# Fitting a nanobody to an Hpt domain

The target is an Hpt domain-containing protein from Acetobacteraceae, and our sequence may cover just one domain of it. The site combines helical surface with nearby loops.

Target sequence: MIDSSLHRPRASGPSRTGLTTGTMALPPGLAKLCGEELLTRAPKLRSAIALQQREVAREHAHALKGMAANFGLKPLAEALAGLEAAAKQTDAPLDASMQAVEAEIPPALSALGMG

The binder is a nanobody (VHH), with three variable loops called CDRs.

Starting sequence: EVQLVESGGGLVQPGGSLRLSCAASGRTVSDLNMAWFRQAPGQEREFVAGIFGSRGRTLYADSVRGRFTNSRDNSKNTLYLQMNSLRAEDTAVYYCAAQPNGDFVLSIFLGKDLYWGQGTLVTVSS

Residues are numbered sequentially along each chain, without an antibody numbering scheme. Every structure and binding effect here is computed, and none is measured. Each candidate makes one or two substitutions in the running best and is compared with it.

## The CDR3 loop

The starting design has no reliable modelled pose, so we cannot say what its residues touch. Would K112R, swapping one positive CDR3 side chain for another, likely compromise the binder's hold?

Prediction: Yes, it likely would. The pose remains uncertain, leaving no contacts to explain the decline, and Lys112 stays.

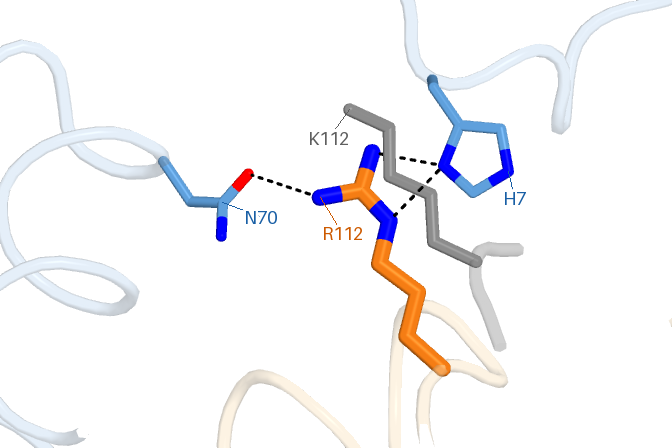
K112R near target His7 and Asn70, with the old side chain in gray, the new one in orange and target residues in blue. Throughout, dashed lines are the polar contacts of just the one model drawn; the description keeps to bonds found in a majority of the models.

Binder Phe104 has no established partners either. If we introduce F104H, a smaller and more polar ring, should we expect an improvement?

Prediction: No, expect a decline. With the binder still lacking a clear placement, the cause is unknown. We drop the substitution.

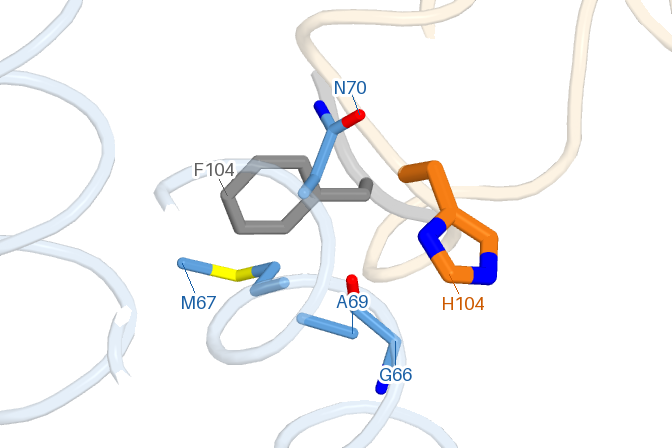
F104H near target Gly66, Met67, Ala69 and Asn70, with the old binder overlaid on the new pose.

Q99V replaces a polar binder residue, its contacts also unknown, with a branched hydrophobic one. Does it do anything to binding?

Prediction: Yes, it weakens it. Again no dependable pose emerges to suggest why, so Gln99 remains.

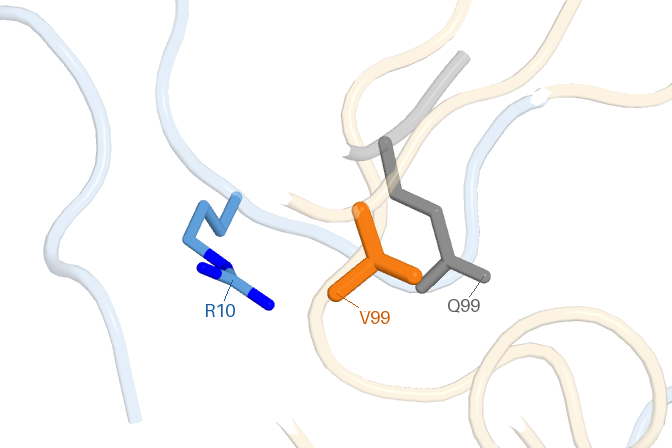
Q99V near target Arg10.

F104Y adds a hydroxyl to the binder's still unplaced Phe104. Would that be a gain or a loss?

Prediction: A loss. Neither polar ring helps here, though the unresolved poses cannot tell us whether polarity is responsible. The starting design is still the running best.

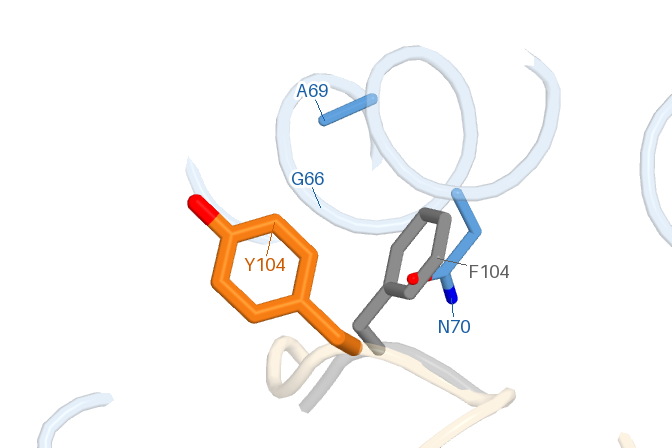
F104Y near target Gly66, Ala69 and Asn70, with the old binder overlaid on the new pose.

G102E puts an acidic side chain on a CDR3 glycine with no known contacts. Is this candidate predicted to bind more strongly?

Prediction: Yes, it appears to. A credible pose emerges, with binder Glu102 making a backbone hydrogen bond to target Arg41. No salt bridge appears, so the benefit may come from restricting the loop's flexibility, since glycine allows unusually many backbone shapes. G102E enters the running best.

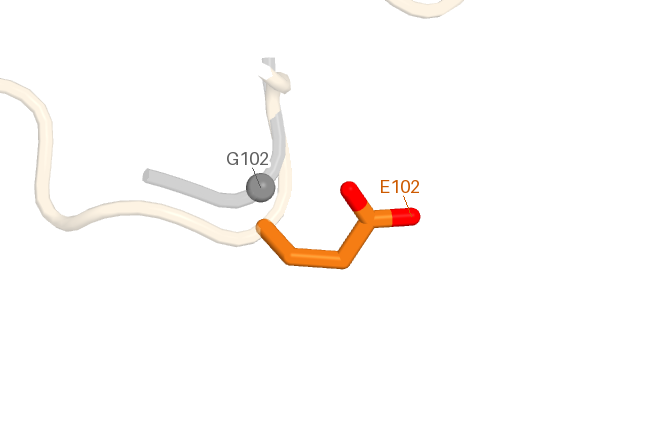
G102E, with no target residue close enough to be drawn.

## CDR2, CDR3 and the target's hydrophobic surface

In CDR2, binder Leu59 rests against target Gly29, Leu30 and Leu33, while Glu102 has its backbone bond to target Arg41. Would L59G together with E102D likely compromise the hold?

Prediction: Yes, and severely. The model can no longer place the binder with confidence. Removing leucine's hydrophobic packing is a plausible cause, but shortening the acidic side chain could also matter, and this candidate cannot separate them. Both are discarded.

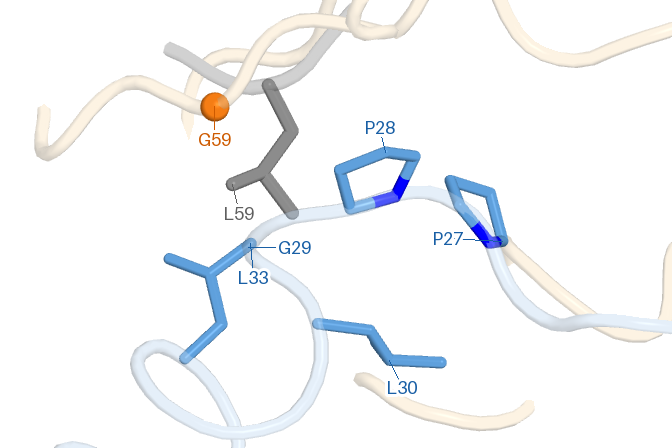
L59G beside target Pro27, Pro28, Gly29, Leu30 and Leu33.

Binder Leu106 sits against target Asn70 and Phe71. If we enlarge it with L106F, should we expect the binder to improve?

Prediction: No, expect no meaningful change. The ring keeps those partners and reaches target Thr21, Leu30, Cys34 and Met67. As the pose shifts, binder Asp103 gains a backbone hydrogen bond to target Arg41 and binder Tyr115 meets target Arg10, but binder Phe104 loses target Met67. There seems to be room for a ring, though the wider contact brings no net benefit. Leu106 stays.

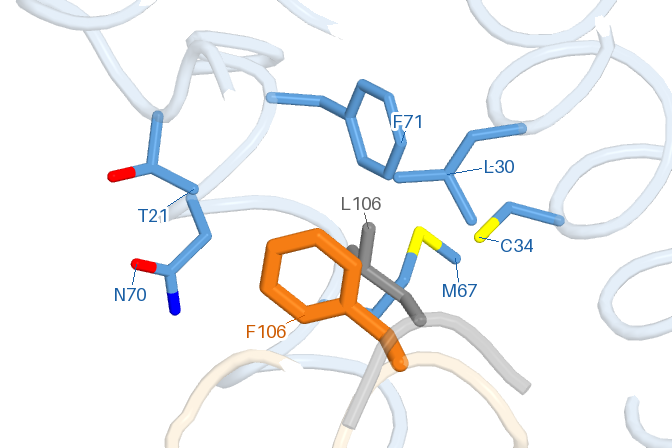
L106F among target Thr21, Leu30, Cys34, Met67, Asn70 and Phe71.

Binder Phe52 in CDR2 contacts target Leu33, and binder Phe104 lies against target Arg41, Ala63, Leu64 and Met67. Does replacing both rings, with F52L and F104L, do anything to binding?

Prediction: Yes, it weakens it greatly. The pose becomes unreliable. Leucine is hydrophobic but lacks phenylalanine's broad, flat face, which could matter at either position. The pair is rejected.

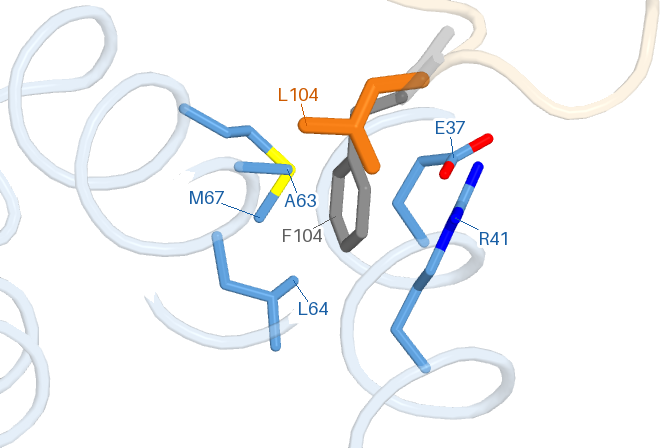
F104L, one of the paired substitutions, beside target Glu37, Arg41, Ala63, Leu64 and Met67.

Now take F104L alone, replacing that same ring against target Arg41, Ala63, Leu64 and Met67. Would it be a gain or a loss?

Prediction: A large gain. In a shifted pose, binder Leu104 keeps target Arg41, Ala63 and Leu64, and exchanges Met67 for Glu37. A smaller, branched side chain may nestle better between these residues, including the carbon stems of the charged ones. The result also implicates F52L in the previous loss, at least alongside Leu104. F104L is carried forward.

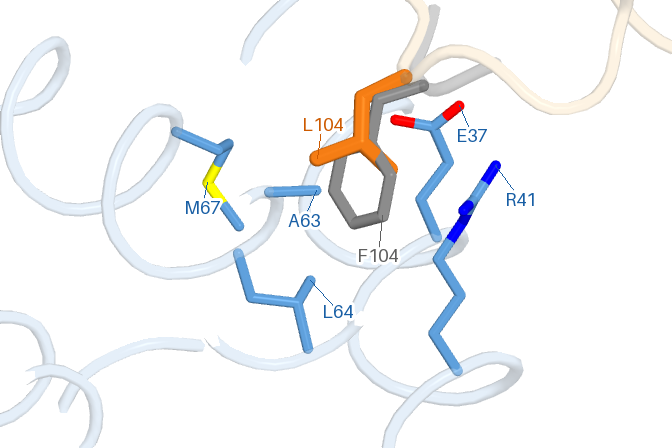
F104L beside target Glu37, Arg41, Ala63, Leu64 and Met67.

Binder Phe109 in CDR3 leans on target Pro27 and Leu30. Is the F109Y candidate predicted to bind more strongly?

Prediction: No, it appears to bind far more weakly. A single added hydroxyl leaves the model without a trustworthy pose. It may crowd this nonpolar patch, or be buried without a hydrogen-bonding partner. We keep Phe109.

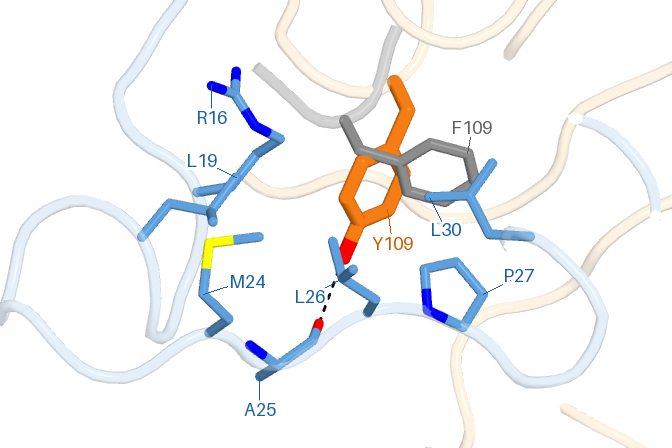
F109Y near target Arg16, Leu19, Met24, Ala25, Leu26, Pro27 and Leu30.

## The end of CDR3, and CDR1

Binder Tyr115 only grazes target Ser4 and Arg8. Would Y115R likely compromise the hold?

Prediction: Unlikely; the hold probably stays about the same. The pose moves, and the arginine finds no lasting partner on the target. The tyrosine's light contacts apparently contribute little, but with nothing gained, the running best is unchanged.

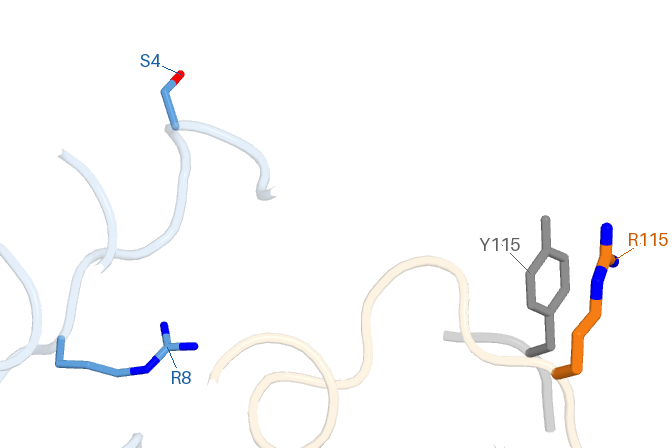
Y115R near target Ser4 and Arg8.

In CDR1, binder Asn33 makes no consistent contact with the target. If we introduce N33H, should we expect an improvement?

Prediction: Yes, an improvement is expected. Binder His33 just brushes target Glu37, which seems too little to explain the result. The pose also adjusts, giving binder Asn101 a backbone hydrogen bond to target Arg41, so the histidine may help indirectly by positioning CDR3. N33H joins the running best.

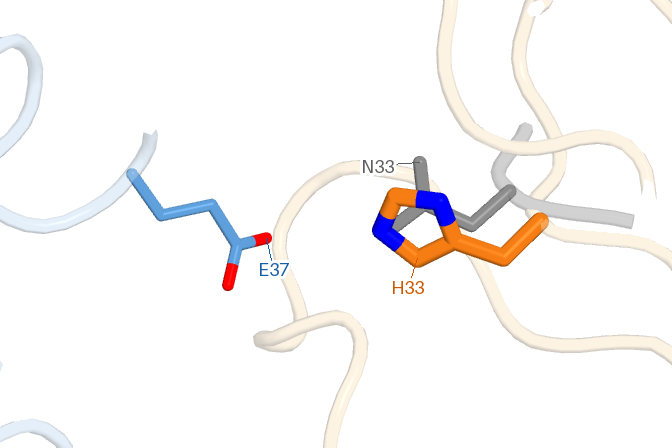
N33H near target Glu37.

## Along the target's helices

In the current pose, binder Leu106 packs against target Met67, Asn70 and Phe71. Does shortening it with L106V do anything to binding?

Prediction: Yes, it weakens it. The binder shifts, and valine retains only target Met67. Since phenylalanine is tolerated here in an earlier candidate, this position probably needs at least leucine's reach to meet target Asn70 and Phe71. Leu106 is retained.

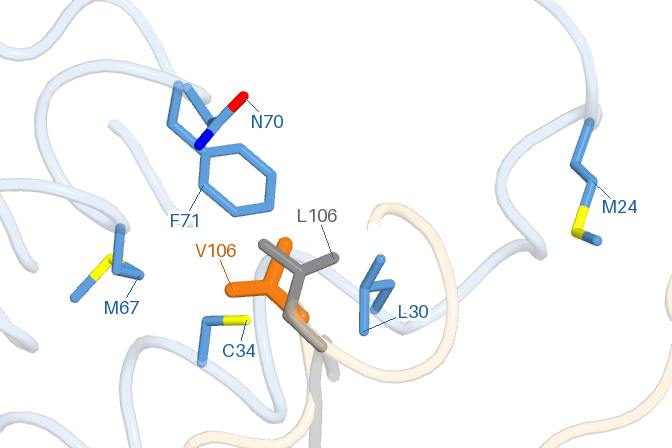
L106V near target Met24, Leu30, Cys34, Met67, Asn70 and Phe71.

Binder Arg57 in CDR2 lies against target Leu33 and forms a salt bridge with target Glu36. Would R57V be a gain or a loss?

Prediction: Neither one. Valine gives up the salt bridge but keeps target Leu33, and the altered pose brings binder Tyr95 against target Pro14. That contact may compensate, or the salt bridge may be worth little, as is common where water competes for the charges. Arg57 stays.

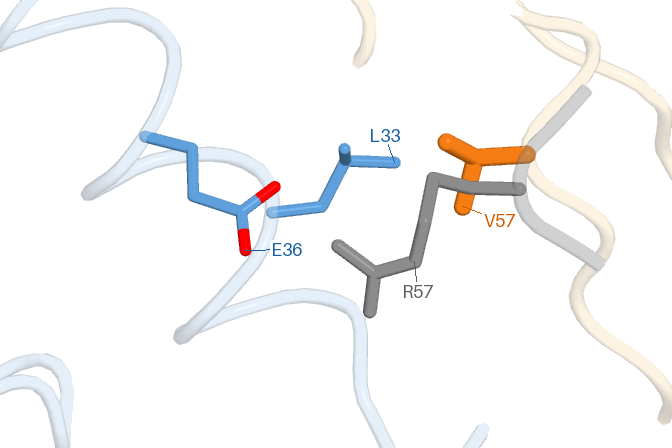
R57V beside target Leu33 and Glu36.

Binder Asp103 now makes a backbone hydrogen bond to target Arg41, and binder Gly111 lightly touches target Arg16. Is a candidate with both D103R and G111L predicted to bind more strongly?

Prediction: Yes, it appears to. The pose shifts, binder Arg103 preserves the bond, and binder Leu111 skims target Met24. A backbone bond can survive a charge reversal because it need not use that residue's side chain. These contacts do not explain the gain, and neither substitution can take the credit alone. Both are carried forward.

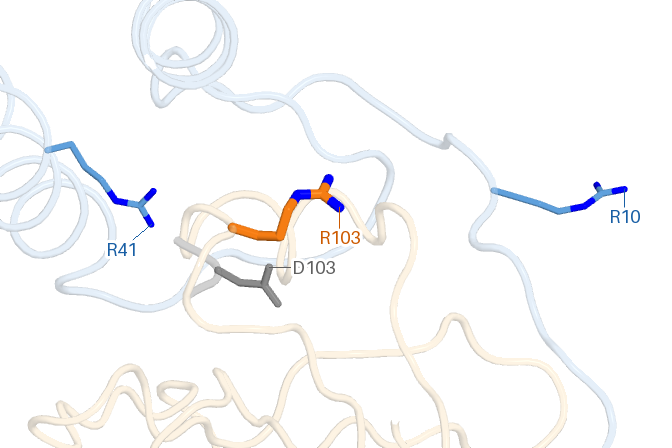
D103R, one of the paired substitutions, near target Arg10 and Arg41.

Binder Leu104 is seated against target Glu37, Arg41, Ala63 and Leu64. With the surrounding sequence now changed, would restoring the ring with L104F likely compromise the hold?

Prediction: Yes, by a wide margin. Phenylalanine again contacts target Met67 in place of Glu37, while keeping the other partners. Leucine is thus strongly favored in two sequence backgrounds, which supports a preference for its shape. Leu104 remains.

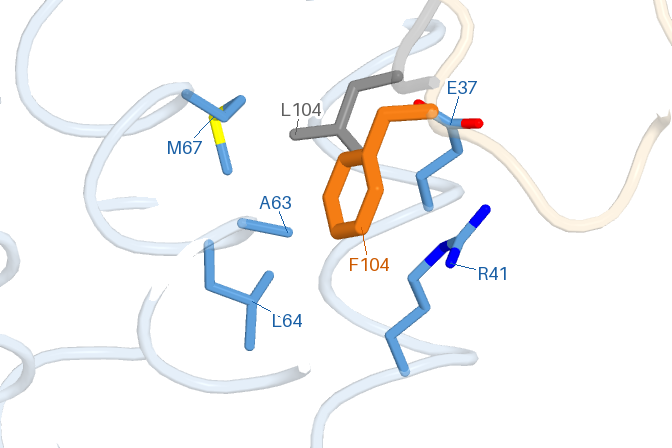
L104F beside target Glu37, Arg41, Ala63, Leu64 and Met67.

## The whole complex

The best design overall carries N33H, G102E, D103R, F104L and G111L. It has a confidently modelled interface and is predicted to bind far better than the starting nanobody.

Final sequence: EVQLVESGGGLVQPGGSLRLSCAASGRTVSDLHMAWFRQAPGQEREFVAGIFGSRGRTLYADSVRGRFTNSRDNSKNTLYLQMNSLRAEDTAVYYCAAQPNERLVLSIFLLKDLYWGQGTLVTVSS

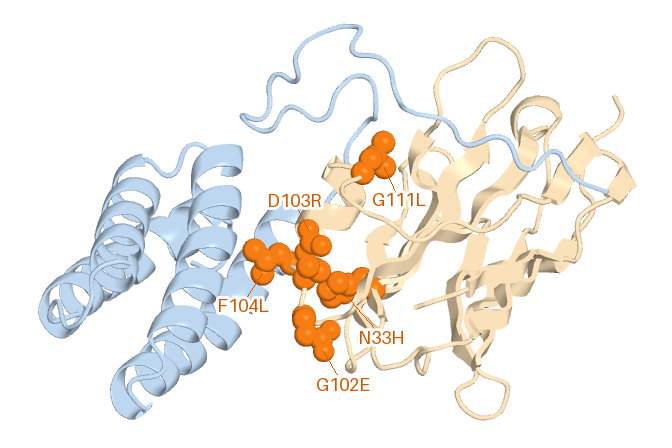
The final complex, with the target in pale blue, the binder in pale orange and side chains that differ from the start as orange spheres.

## What this target wants

The predictions favor a binder whose CDR3 lays well-fitted hydrophobic side chains against the helices. Position 104 does best with leucine, against target Glu37, Arg41, Ala63 and Leu64. Position 106 needs leucine's reach, or phenylalanine's, to meet target Met67, Asn70 and Phe71. Position 109 prefers an unmodified phenyl ring against target Leu26, Pro27 and Leu30.

The modelled polar anchor is target Arg41, which forms backbone hydrogen bonds with binder Asn101, Glu102 and Arg103. Binder Val105, never varied, makes another with target Glu37. Glutamate is favored over glycine at binder position 102, histidine over asparagine at 33, and Arg103 and Leu111 are supported as a pair.

CDR2 covers target Leu33 with Phe52, Arg57 and Leu59. The ring at 52 and the leucine at 59 look worth keeping, though each is changed only as part of a pair. Framework residues Phe37 and Phe47 extend the binder's packing to target Met24 and Pro27, respectively. The salt bridge from binder Arg57 and the light contacts of binder Tyr115 appear replaceable.

The predictions argue against aromatic rings at binder position 104, a short side chain at 106 and a hydroxyl on the ring at 109. At this site, they favor a close fit over simply touching more of the target.